# Designing a minibinder against glutamyl-tRNA amidotransferase

The target is a protein annotated as glutamyl-tRNA amidotransferase, and the sequence used may be a single domain of it. Its site is mostly helical, with hydrophobic side chains set among charged and polar ones.

Target sequence: MTTKSDLEKDIIESMKAKDQLRLNALRFLKNAIQLVEKNDLSELDEDGVQKVVAKQVKDRKESIRMFTEGDRPDLVKKETAELSIIEKYLPPQMTHEDLKAIVEESIATLNASSAQDKGKVIGHVMKQVQGAADGAMVSQIVNQILIN

Starting binder, 66 residues: MDELDEFLAQMFDMMVERALAVAPDFPEEQVRRLAREVMRESPPDSTVFERAVKLARKLKRIREQQ

Structure prediction before any mutation:
Amino acid sequence: MTTKSDLEKDIIESMKAKDQLRLNALRFLKNAIQLVEKNDLSELDEDGVQKVVAKQVKDRKESIRMFTEGDRPDLVKKETAELSIIEKYLPPQMTHEDLKAIVEESIATLNASSAQDKGKVIGHVMKQVQGAADGAMVSQIVNQILIN
Amino acid sequence: MDELDEFLAQMFDMMVERALAVAPDFPEEQVRRLAREVMRESPPDSTVFERAVKLARKLKRIREQQ
């Protein structure tokens, strides 16, 4: 089953359940995918669809931070509800402990010992996690381990 | 067809809302004119937040020119 087919199925179920909040969030995500496809004049494959989903999840998180800083809890609540709905379509994300273990293993495999090794450690880790972890978090963990 | 037009209009309104929330001292019509430029310039995979940042950058340039 593909992310796009799951999304289409879940839109239909939301209509049947009269779940307007869920329907609105899923339609927005579908439209974001379709806009890219219309511009490219081609259908996105599973990786392309998941890239759109990841960007939309990140966008919601950044909007939440902005509205929190701007003292807009009404908008935070709305964005949080939409985020919880669309996160379903992300691949499973690694925990900090799972990611730390992978970083430690990569450091050992590459025999990395200093800040000069940071780039090759990050590159090695990113190949292994293949979208299940945020590159910024990987970089943070690599810095923490290589300094100590 | 109509659904994608509605989507683009929704993104435009969301971008303007975010820009006015952080820069409320600009006239709304000026913000909307620059927002139309951002919509034309932005790649299709660009998000609302990414577009709002670009809009804020355009507004900053106008402030500095005065």

At the start, the binder's first helix runs from target K38, L35 and F28 to target M66 and F67. A binder loop lies near target N39 and K55, and the third helix begins beside target D59 and E62.

All structures here are predicted, and changes in binding come from a computer model's assessment of them, not from measurement. Each variant is made from the best design so far, called the parent, and compared with it. Mutations are always in the binder.

1. What does F to Q at position 49 do? In the third helix, F49 touches target E62, and its backbone hydrogen-bonds to target D59. The mutation is predicted to be neutral, so the parent stays. Q49 keeps those contacts and adds a hydrogen bond to target S63, while binder R18 leaves target M66. Gain and loss may cancel.

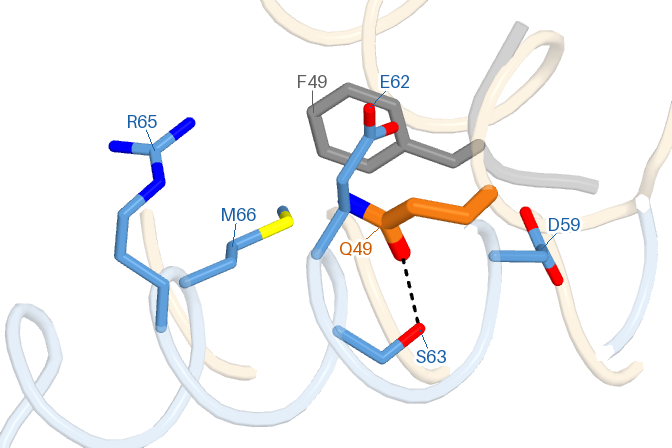
F to Q at position 49, with the old side chain gray, the new one orange, and target D59, E62, S63, R65 and M66 blue. Throughout, dashed lines are the polar contacts of just the one model drawn; the text counts only contacts that most of the models share.

2. What follows from R to N at position 18 together with V to P at position 48? R18, in the first helix, hydrogen-bonds to target S63, lies against M66 and F67, and forms a salt bridge with E79. V48, in the third helix, only grazes target F28 and D59. The pair is predicted to weaken binding. N18 has no stable partner, and P48 meets target F28. Lost arginine contacts or proline's backbone constraints could be responsible, but this variant cannot separate them.

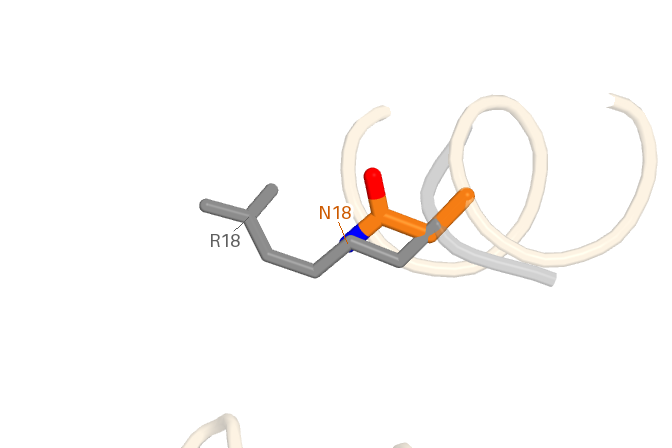
R to N at position 18, with the old binder laid onto the new pose and no target residue close enough to draw.

3. How does M to W at position 14 fare? M14, in the first helix, rests on target F28. The prediction is that it is harmful. W14 instead touches target F67 and hydrogen-bonds to E79. Binder F7 loses target L35, binder Q10 loses target F28, and binder R18 approaches the like-charged target K78. The bulky ring probably disturbs how the helix sits.

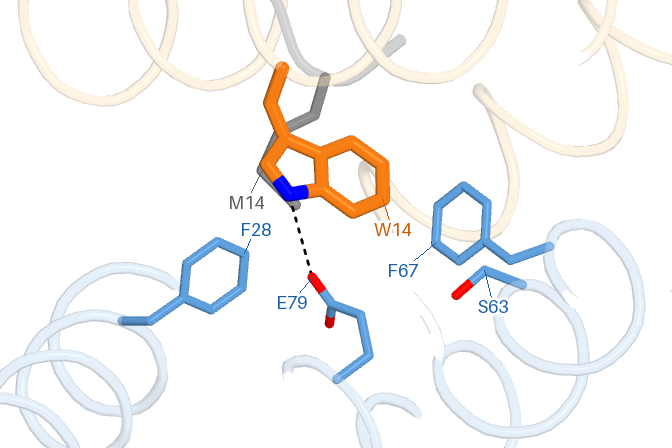
M to W at position 14, with target F28, S63, F67 and E79.

4. What about Q to F at position 10? Q10, also in the first helix, touches target F28. This mutation is predicted to be deleterious. F10 still meets F28, but binder R18 leaves target M66 and comes near the positive target R60. Repulsion may contribute, though other contacts are gained and the cause is unclear.

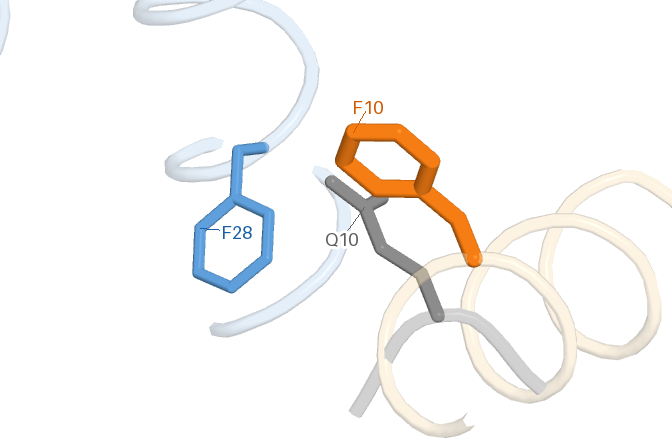
Q to F at position 10, beside target F28.

5. How does V to Q at position 48 affect the interface? V48 makes only glancing contact with target F28 and D59. Binding is predicted to weaken. Q48 lies against target F28, and binder R18 loses target M66. A polar amide may be a poor fit beside this aromatic surface, even with fuller contact.

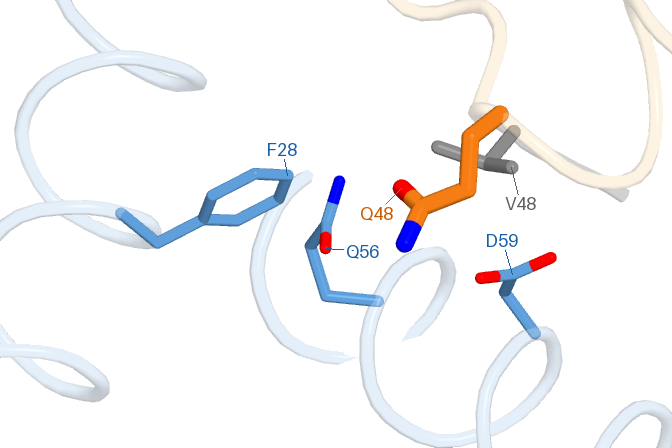
V to Q at position 48, with target F28, Q56 and D59.

6. What happens with L to N at position 4 plus R to T at position 51? L4, early in the first helix, nestles against target N31, Q34 and K38, while R51, in the third, brushes target L35. The combination is predicted to be very harmful. The binder cannot be placed reliably, so its new contacts are unknown. Losing leucine's nonpolar packing is a plausible cause, but neither mutation is tested alone.

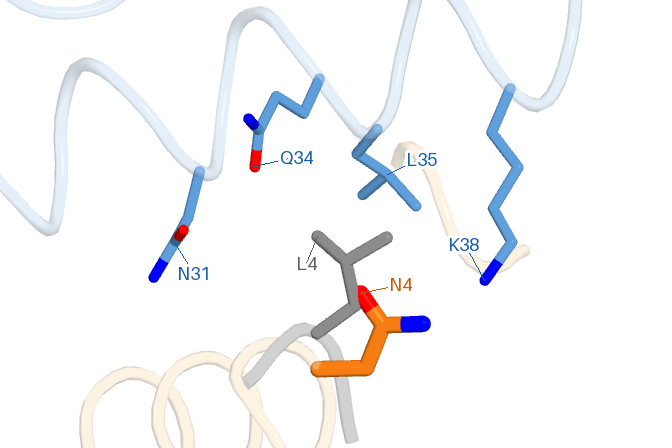
L to N at position 4, with target N31, Q34, L35 and K38.

7. What comes of L to A at position 8 with R to H at position 18? L8, in the first helix, touches target L35, and R18 reaches target S63, M66, F67 and E79. Together they are predicted to be harmless, and the parent is retained. A8 loses steady contact. H18 keeps target S63, M66 and F67 without the salt bridge, and binder A21 gains target F67, which may offset the losses.

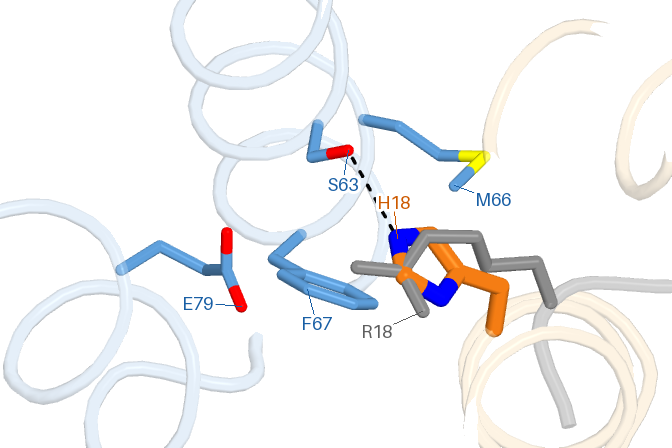
R to H at position 18, with target S63, M66, F67 and E79.

8. What does R to N at position 18 do alone? The arginine again starts among target S63, M66, F67 and E79. The predicted effect is neutral, and the mutation is not kept. N18 touches target M66 and F67, so arginine's polar bonds seem dispensable in this parent. The harm in variant 2 therefore probably comes from the proline, alone or in combination.

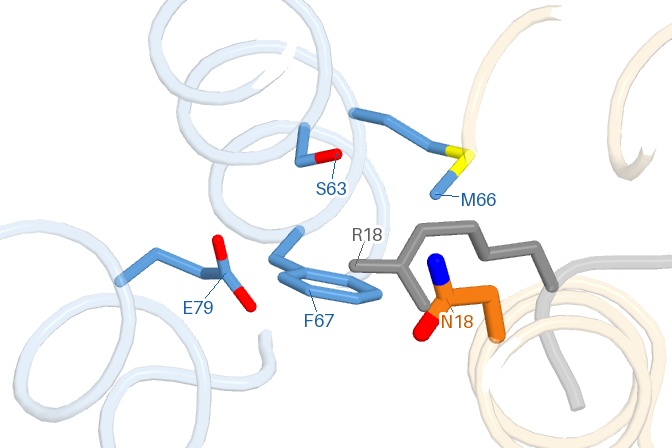
R to N at position 18, with target S63, M66, F67 and E79.

9. How do T to S at position 47 and K to R at position 58 fare together? Loop residue T47 touches target K55 and hydrogen-bonds to D59, while K58, in the third helix, has no lasting contact. They are predicted to strengthen binding, and this variant becomes the parent. S47 keeps the bond to target D59, and R58 finds no steady partner. The backbone of binder A21 now bonds to target R72, and binder V22 gains target F67 and G70, though some other first-helix contacts go. The smaller serine may let the binder settle differently, but neither mutation can take sole credit.

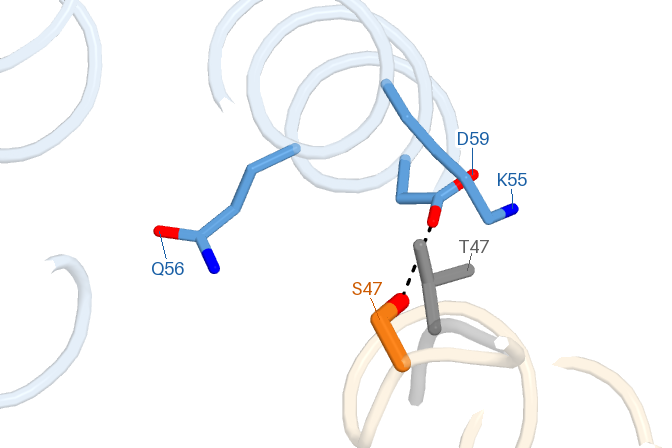
T to S at position 47, with target K55, Q56 and D59.

10. What is the effect of V to M at position 53? V53, in the third helix, sits against target E62 and M66. The mutation is predicted to be strongly deleterious. M53 retains only M66, binder F49 loses target F28 and Q56, and binder V22 loses target G70. The longer side chain may lever the helix out of position.

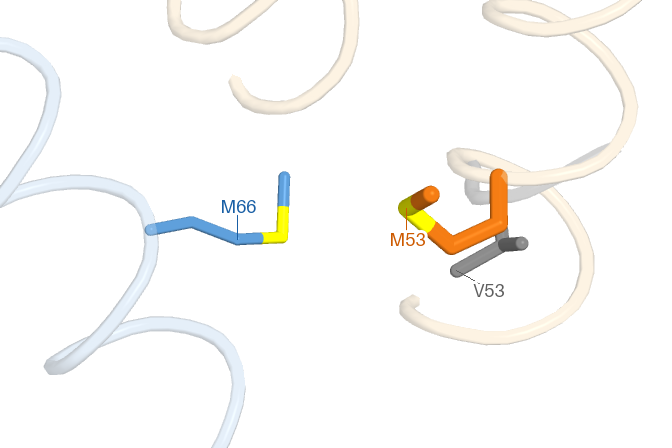
V to M at position 53 beside target M66, with the old binder laid onto the new pose.

11. What about P to Q at position 44 with V to I at position 53? In this parent, loop residue P44 just skims target L35 and N39, and V53 contacts target E62 and M66. Predicted binding weakens greatly. The binder shifts, with the Q44 backbone bonding to target N39 and I53 left without steady contact. Binder A21 and V22 lose target R72 and F67, respectively. A looser loop or extra bulk at position 53 could each cause this.

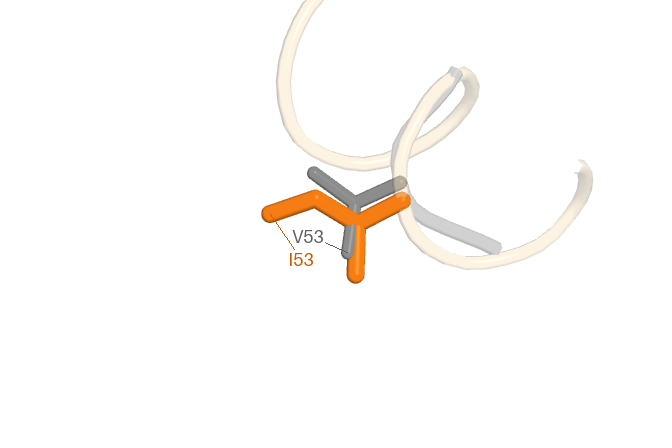
V to I at position 53, with the old binder laid onto the new pose and no target residue close enough to draw.

12. How does R to Q at position 18 turn out? R18 now hydrogen-bonds to target S63, touches F67 and pairs with E79. The change is predicted to be harmful. Q18 keeps only F67, and binder F49 loses target Q56. Asparagine gives up the same polar bonds harmlessly in variant 8, so either they matter more in this parent or glutamine fits less well.

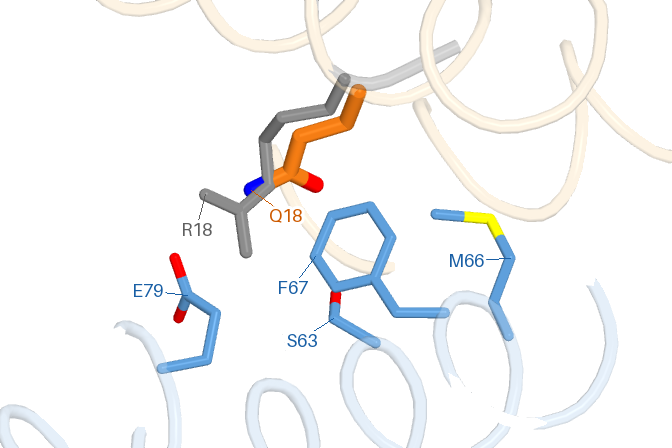
R to Q at position 18, with target S63, M66, F67 and E79.

13. What does F to Q at position 49 do in the current parent? F49 now lies among target F28, Q56, D59 and R60. Here the mutation is predicted to be beneficial, and it is carried forward. Q49 keeps target F28, D59 and R60, and trades Q56 for S63. An amide probably suits these largely polar surroundings. The same mutation is neutral in variant 1, so its value appears to depend on the changes from variant 9.

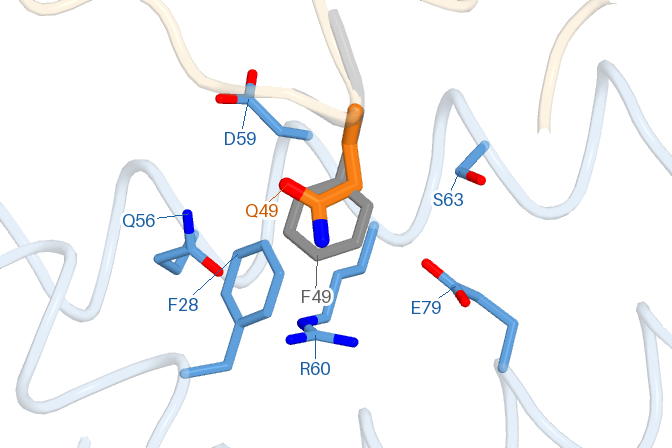
F to Q at position 49, with target F28, Q56, D59, R60, S63 and E79.

14. What follows from D to E at position 25? D25 sits in a loop with no persistent target contact. This is predicted to be neutral, leaving the parent unchanged. E25 has no steady partner either, and keeping the same charge outside the interface probably alters little.

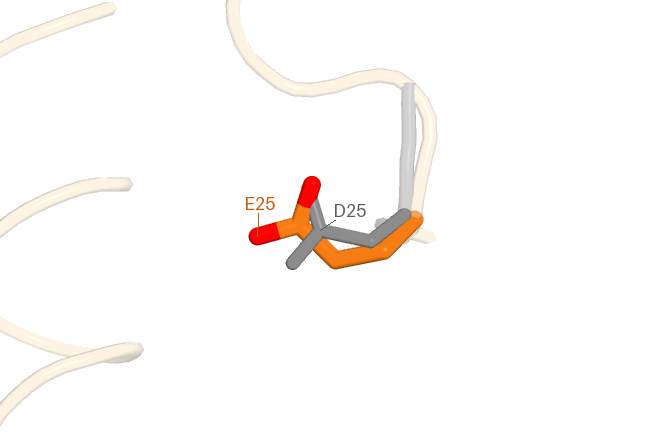
D to E at position 25, with no target residue close enough to draw.

15. How does Q to L at position 49 fare? Q49 contacts target F28, D59, R60 and S63. Leucine is predicted to weaken binding sharply. L49 touches only target E62, and binder V22 loses target G70. Since phenylalanine is tolerated earlier, hydrophobicity alone is an unlikely explanation. Leucine's branched shape may fit poorly where a flat ring or slender amide can sit.

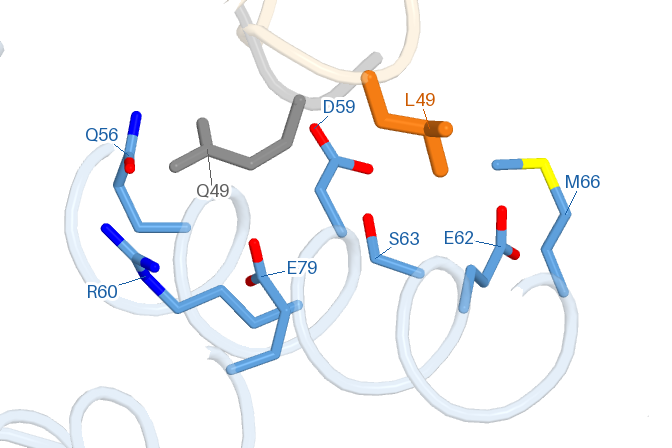
Q to L at position 49, with target Q56, D59, R60, E62, S63, M66 and E79.

16. What happens with L to Y at position 8? L8 leans on target L35. The swap is predicted to be harmless but is not adopted. Y8 keeps that contact, and binder D5 gains a salt bridge with target K38, to no clear advantage. The position seems to have room for different sizes.

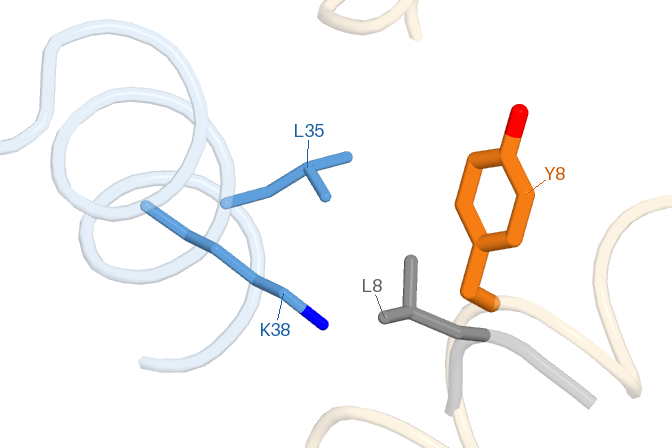
L to Y at position 8, with target L35 and K38.

17. What is the effect of D to T at position 45? Loop residue D45, paired with target K55 in the starting design, now only brushes target V36 and N39. The mutation is predicted to be helpful and gives a new parent. T45 fits against target L35, V36 and N39. Its methyl group and lack of charge probably suit this partly hydrophobic patch better than a carboxylate does.

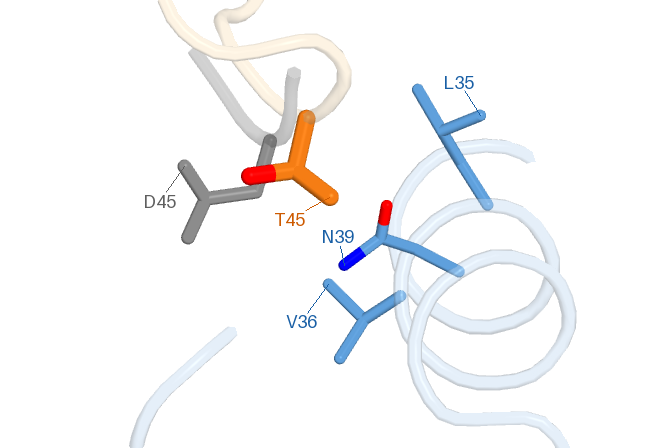
D to T at position 45, with target L35, V36 and N39.

Variant 17 is the best design overall and is predicted to bind far better than the start. It carries D to T at position 45, T to S at position 47, F to Q at position 49 and K to R at position 58, and its interface is modelled with confidence.

Final sequence: MDELDEFLAQMFDMMVERALAVAPDFPEEQVRRLAREVMRESPPTSSVQERAVKLARRLKRIREQQ

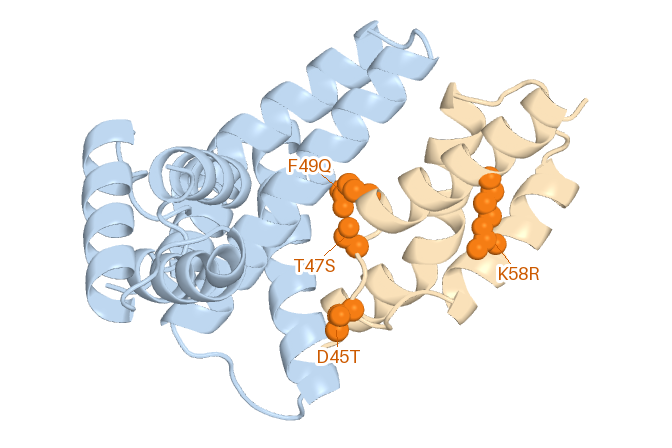
The whole final complex, with the target pale blue, the binder pale orange and side chains that differ from the start as orange spheres.

Against this target, the predictions favor a first helix with a hydrophobic face. Binder L4, F7, L8 and M14 cover the stretch from target F28 to K38, and binder V22 meets target M66, F67 and G70. Arginine is the safest choice at position 18, where it reaches target S63 and E79, although the starting design tolerates alternatives.

In the loop, they favor small, uncharged residues: threonine at 45 against target L35, V36 and N39, and a hydroxyl at 47 for target D59. In the third helix, they favor compact valines at 48 and 53, facing target F28 and M66 respectively, and glutamine at 49 beside target D59, R60 and S63. Salt bridges join binder E3, E50 and R57 to target R27, K55 and E62, though none is tested directly.

The predictions argue against tryptophan at 14, phenylalanine at 10, glutamine and probably proline at 48, and especially leucine at 49 or methionine at 53. The paired changes at 4 and 51, and at 44 and 53, are also best avoided. Overall, the modelled site favors a close fit over added bulk, and a mutation that is neutral in one parent can be worth retrying in another.